Engineer: The target is a bacterial HEAT repeat domain-containing protein, possibly just one domain of it.

Target sequence: MEYFCPVCFEPIDRTHTICPQCRSDIPEWELRTPYSERMLRALWHPISEVRMGAIITLGNQRDDRAALPLAQCALRHPIDIVQNLEILRSLRKLPRGTELDAALAMLQNHPSRPIRDRSRCIDHSRGRPAERR

Starting minibinder, 87 residues: MADLSELSEELIRIYAKFVFKQVKSLFREYHEDDREDYREPLKYFFREVSRLLKLASEYGSSDDSFRRGLREALDFIAKALKEERKR

What is the site like?

Analyst: It runs from the target's N-terminal loop, across a mostly helical surface mixing hydrophobic side chains with acidic Glu49 and Asp80, to Arg113 and Arg118. Structures and outcomes here all come from computed predictions, not measurements.

Engineer: In the binder, do Val19 to Ala, Ser25 to Gln and Tyr44 to Phe make predicted binding better or worse?

Analyst: Worse. Phe44 still rests against the target's Ile79 and Asp80 but lacks the hydroxyl that hydrogen-bonds to Asp80. Ala19 and Gln25 only graze the target. This mutant alone cannot apportion blame.

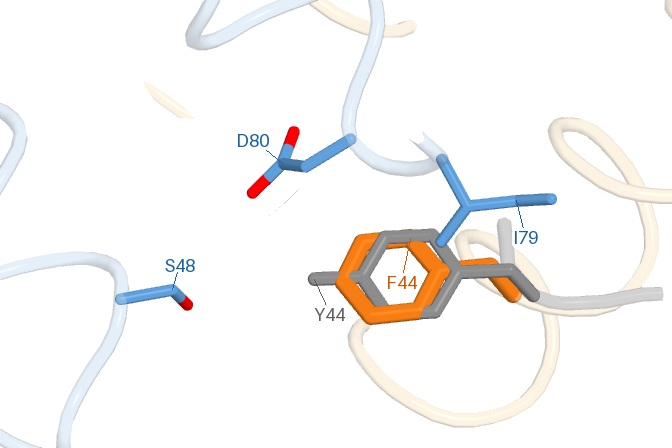
Tyr44 to Phe near the target's Ser48, Ile79 and Asp80, with the old side chain gray, the new orange and target residues blue. In every panel, a dashed line is a polar contact in that particular model; only those that persist from model to model count as bonds in the text.

Engineer: Which way do Leu7 to Met and Pro41 to Ala shift predicted affinity?

Analyst: Sharply downward, with no reliable pose. The binder's Leu7 normally lies against the target's Glu49, and Pro41 against Ile79. Losing either the branched leucine or the rigid proline might loosen the fit.

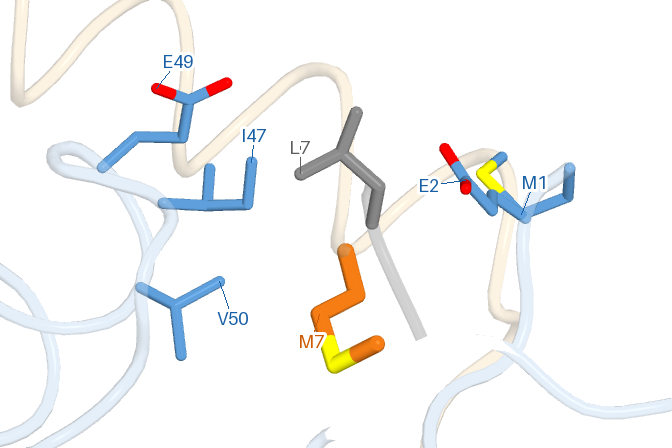
Leu7 to Met, laid onto the earlier pose, near the target's Met1, Glu2, Glu49 and Val50.

Engineer: Would the mutant with Glu29 to Asp and Phe45 to Leu bind less well than the running best?

Analyst: Yes, it is predicted to. Asp29 keeps the salt bridge to the target's Arg118 but leaves Pro114. Phe45 spans the target's Asp80, Ile81 and Val82, whereas leucine reaches only Val82. Both shorter side chains cover less surface, which may explain it.

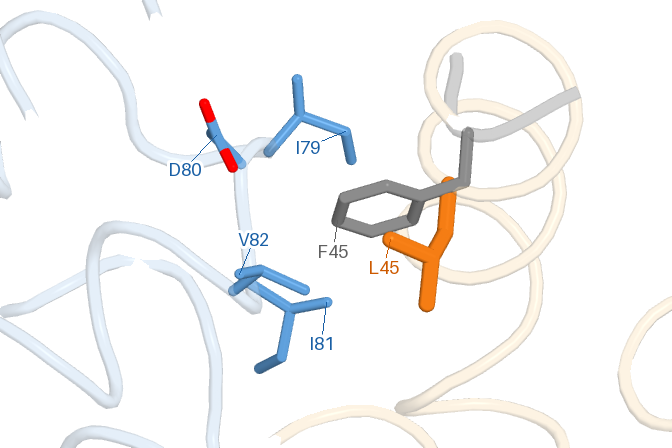
Phe45 to Leu beside the target's Asp80, Ile81 and Val82.

Engineer: Do Leu4 to His, Glu29 to Tyr and Glu48 to Asp enhance affinity?

Analyst: No, predicted affinity is greatly diminished, and the binder docks differently. Polar His4 gives up leucine's hydrophobic contacts with the target's Met39, Val50 and Ala54. Tyr29 trades the Arg118 salt bridge for the target's Met52, Ile56 and Val82, and Asp48 loses the hydrogen bond to the target's Ser48.

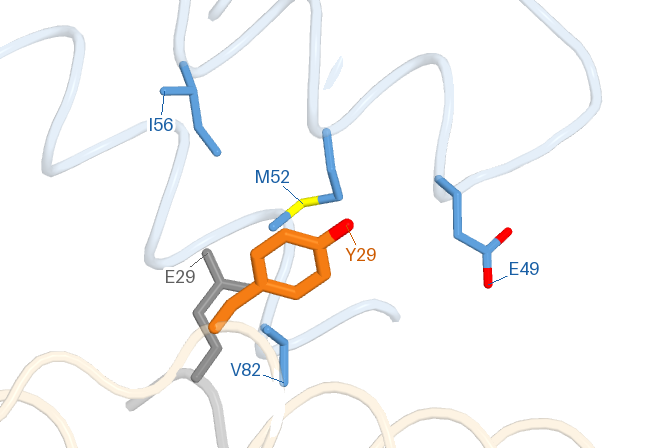
Glu29 to Tyr, with the old binder laid onto the new pose, near the target's Met52, Ile56 and Val82.

Engineer: Are Glu6 to Lys and Leu11 to Lys favourable?

Analyst: No, the prediction is strongly unfavourable, and the binder's placement is uncertain. Lys6 reverses a charge that pairs with the target's Arg14. Lys11 puts a charge where leucine packs against the target's Glu49 and Val50. Either could be costly.

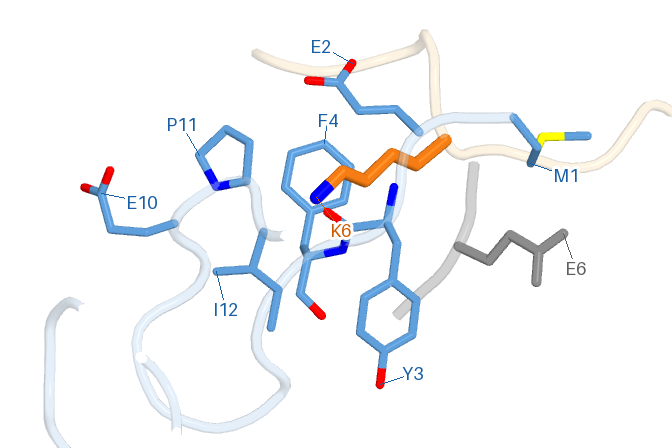
Glu6 to Lys, laid onto the earlier pose, near the target's Met1, Glu2, Tyr3 and Phe4.

Engineer: What's the likely effect of Ser25 to Gln with Tyr44 to Phe?

Analyst: Likely no real change, so the starting design stays the running best. Gln25 makes no lasting contact, and Phe44 packs as before, minus its hydrogen bond to the target's Asp80. That bond looks dispensable here, which points to Val19 to Ala in the first mutant, although its faint contact with the target's Val82 doesn't explain why.

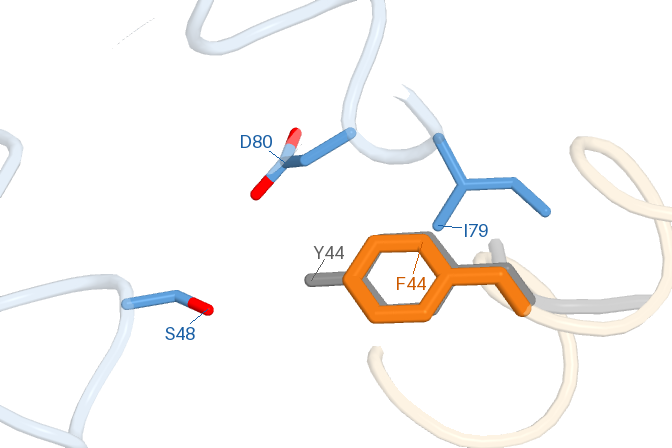
Tyr44 to Phe beside the target's Ser48, Ile79 and Asp80.

Engineer: Do Ala2 to Leu, Ser5 to Val and Glu36 to Trp leave predicted binding better or worse?

Analyst: Better, and all three carry forward into the running best. Leu2 settles against the target's Gly53, its backbone hydrogen-bonding to Tyr35. Val5 adds the target's Pro6 to an existing Tyr3 contact. Trp36 gives up a salt bridge to the target's Arg116 and a hydrogen bond, but spreads over Ile81, Arg113 and Pro114. Extra nonpolar packing by these loop residues plausibly helps, though none can be credited alone.

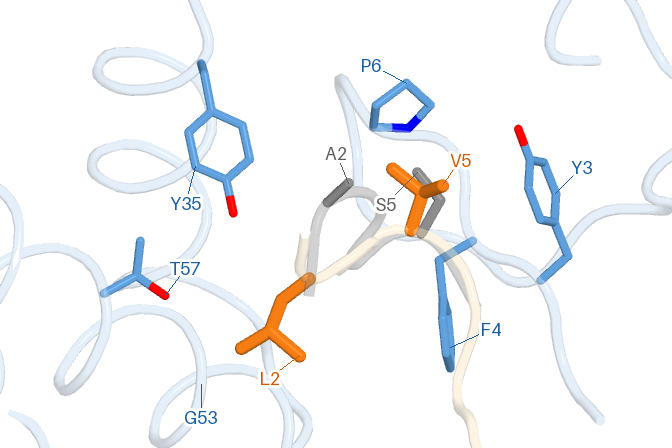
Ser5 to Val and Ala2 to Leu near the target's Tyr3, Pro6, Tyr35 and Gly53.

Engineer: Predict how Phe18 to Leu and Phe45 to Trp shift affinity.

Analyst: Affinity likely drops. Leu18 swaps the target's Ile56 for Met52. Trp45 loses contact with the target's Asp80, and the binder's Trp36 comes off Ile81, so the larger ring may fit this patch poorly.

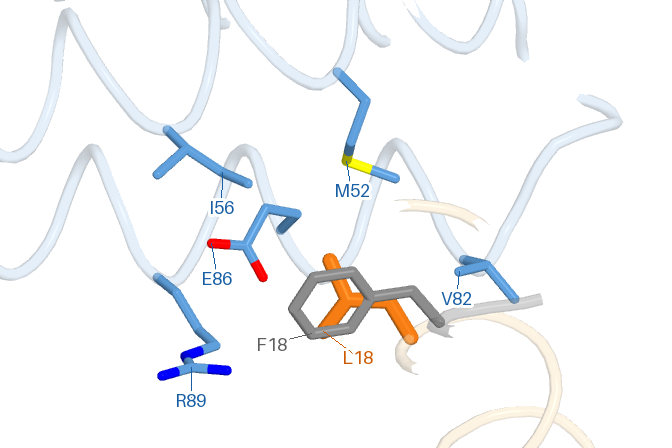
Phe18 to Leu near the target's Met52, Ile56 and Glu86.

Engineer: Would Tyr15 to Phe with Arg51 to Lys bind less well?

Analyst: Yes, far less well by prediction, with no dependable pose. Phe15 cannot make tyrosine's hydrogen bond to the target's Asp80. Lys51 stays positive but may not reproduce arginine's bonds to both the target's Ser48 and Glu49.

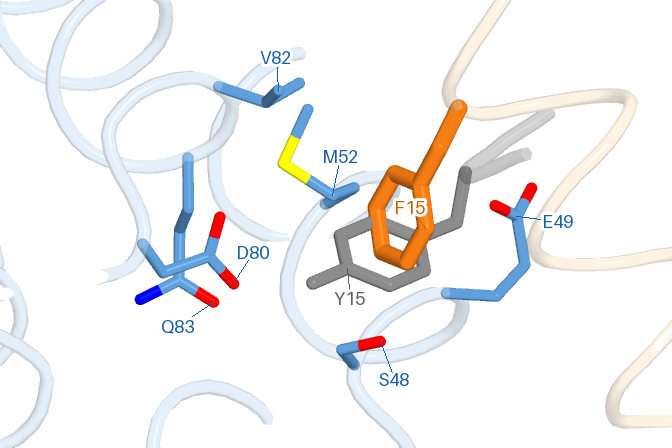
Tyr15 to Phe near the target's Ser48, Glu49, Met52 and Asp80.

Engineer: Do Ser8 to Glu and Phe18 to Ala enhance affinity?

Analyst: Yes, predicted affinity is enhanced, and both join the running best. Glu8 has no stable partner, and Ala18 gives up the ring's packing against the target's Ile56 and Glu86. Meanwhile the binder's Leu11 gains contact with the target's Glu49, and Tyr15 with Asp80. Removing bulk may let the first helix seat more closely, but neither substitution is isolated.

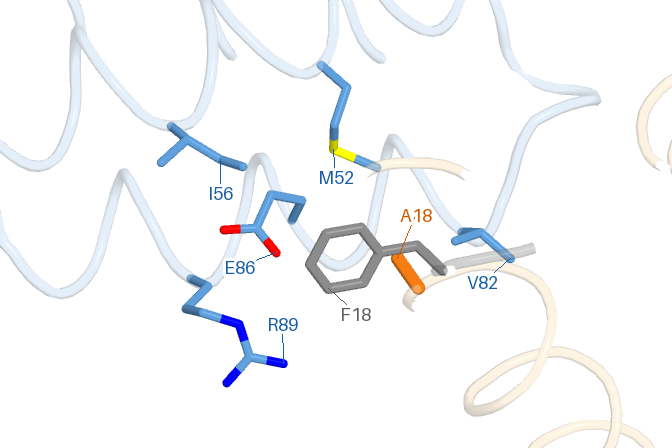
Phe18 to Ala near the target's Met52, Ile56, Val82 and Glu86.

Engineer: On this background, are Val19 to Ala, Ser25 to Gln and Tyr44 to Phe favourable?

Analyst: No, they are predicted to be very unfavourable. Phe44 again lacks the bond to the target's Asp80, and Gln25 just brushes Arg118. Ala19 now packs against the target's Val82, but the binder's Gln22 loses that contact, and Leu7 and Tyr15 also shed packing. Neighbouring alanines at 18 and 19 may leave the helix poorly supported.

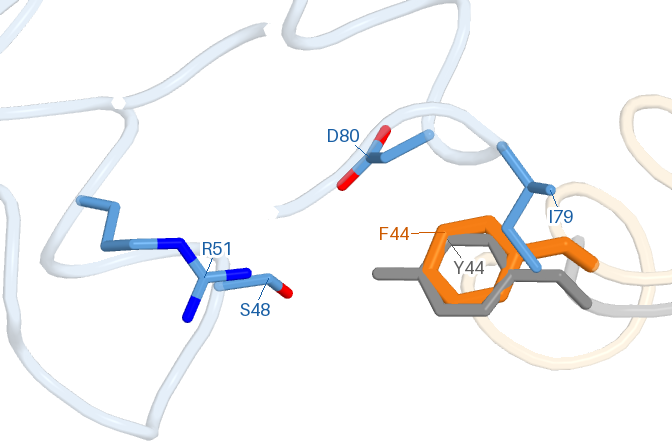
Tyr44 to Phe near the target's Ser48, Arg51, Ile79 and Asp80.

Engineer: What's the likely effect of Ile12 to Arg and Glu29 to Gln?

Analyst: Likely a large loss, with no trustworthy pose. Neutral Gln29 cannot keep the salt bridge to the target's Arg118. Ile12 only skims the target's Glu49, so its contacts say little about arginine's part.

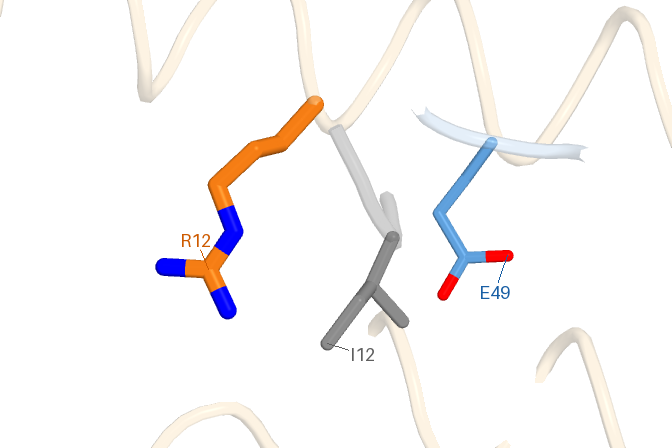
Ile12 to Arg, laid onto the earlier pose, beside the target's Glu49.

Engineer: Do Ile14 to Leu, Lys21 to Arg and Tyr44 to Phe make predicted binding better or worse?

Analyst: Worse. Leu14 packs more firmly against the target's Ile56, but Arg21 brings positive charge close to the target's Arg89, and Phe44 drops the Asp80 hydrogen bond. Repulsion may contribute, since Phe44 is tolerated in an earlier mutant.

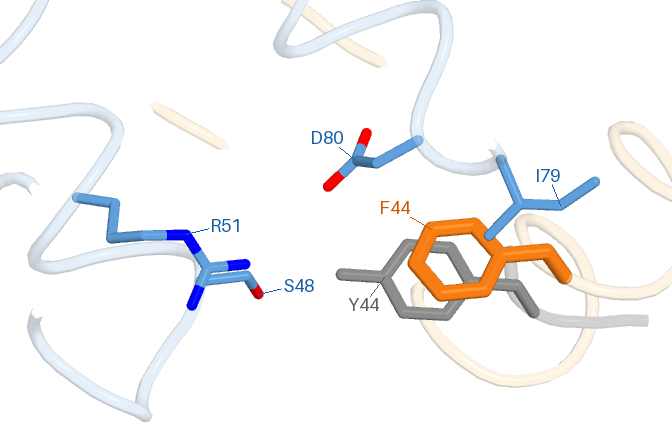
Tyr44 to Phe alongside the target's Ser48, Arg51, Ile79 and Asp80.

Engineer: Which way do Ile14 to Glu and Tyr15 to Met shift affinity?

Analyst: It likely falls steeply, and the pose is unresolved. Glu14 puts a charge near the target's hydrophobic Met52 and Ile56. Met15 lacks both the ring that lies across the target's Ser48, Glu49 and Met52 and the hydroxyl that reaches Asp80.

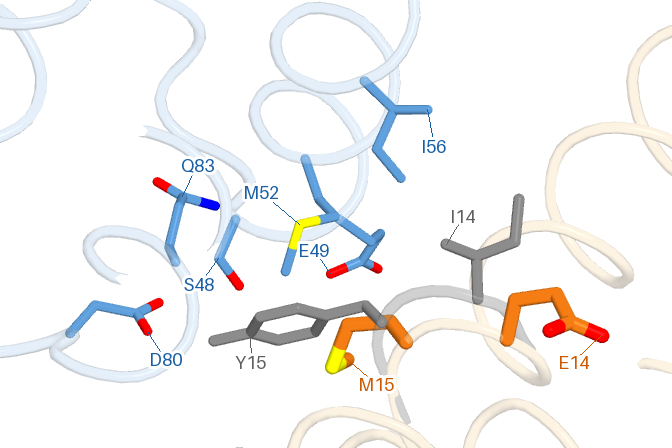
Tyr15 to Met and Ile14 to Glu, laid onto the earlier pose, near the target's Glu49, Met52, Ile56 and Asp80.

Engineer: Would Tyr15 to His with Trp36 to Phe bind less well?

Analyst: Yes, much less well in the prediction, without a convincing pose. Histidine can hydrogen-bond but may be too short to reach the target's Asp80. Phe36 offers less surface than tryptophan to the target's Ile81 and Ser112 through Pro114.

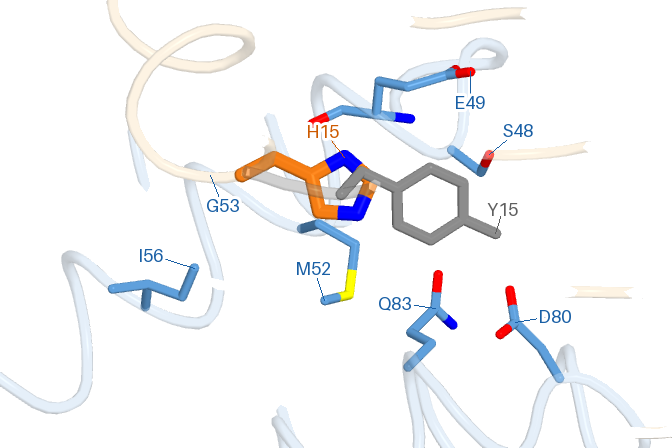
Tyr15 to His near the target's Ser48, Glu49, Met52 and Asp80.

Engineer: Do Leu4 to Asn and Tyr30 to Asn enhance affinity?

Analyst: No, modelled affinity is greatly diminished, and the binder shifts. Asn4 leaves the target's nonpolar Met39, Ala42 and Val50 for Phe4, Pro6 and Glu30. Asn30 loses tyrosine's packing on the target's Pro114 and its hydrogen bond to Asp117. Small polar side chains seem ill suited to these spots.

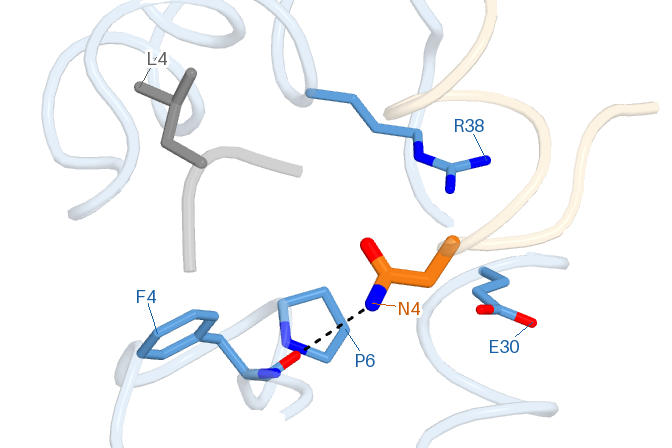
Leu4 to Asn, with the old binder laid onto the new pose, near the target's Phe4, Pro6, Glu30 and Arg38.

Engineer: Which design is best overall?

Analyst: The one carrying Ala2 to Leu, Ser5 to Val, Ser8 to Glu, Phe18 to Ala and Glu36 to Trp. It is predicted to bind better than the start, with a confidently modelled interface.

Final sequence: MLDLVELEEELIRIYAKAVFKQVKSLFREYHEDDRWDYREPLKYFFREVSRLLKLASEYGSSDDSFRRGLREALDFIAKALKEERKR

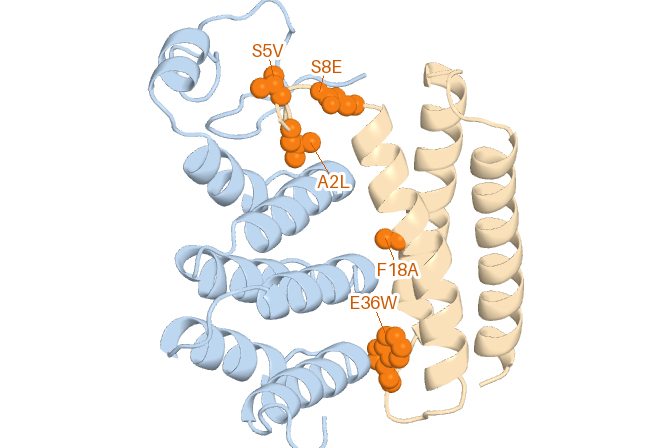
The whole final complex, target pale blue and binder pale orange, with side chains that differ from the start as orange spheres.

Engineer: What does this target want from a binder?

Analyst: The predictions favour nonpolar side chains at binder positions 2, 4, 5 and 11, and aromatic ones along the helices and their linking loop. Tyr15 pairs a ring with a hydroxyl for the target's Asp80, and every mutant replacing it fares far worse. The binder's Tyr30 and Trp36 cover the target's Pro114, and Phe45 fits Asp80 through Val82. The best design also keeps binder Glu6, Glu29 and Arg51 opposite the target's Arg14, Arg118 and Glu49. Binder position 18 can be small, and the Tyr44 hydroxyl appears optional, at least in the starting design.

The predictions lean against polar residues at binder positions 4 and 11, shrinking Val19, resizing Phe45, removing those paired charges, and bringing positive charge nearer the target's Arg89. Since every mutant combines substitutions, these preferences remain inferences.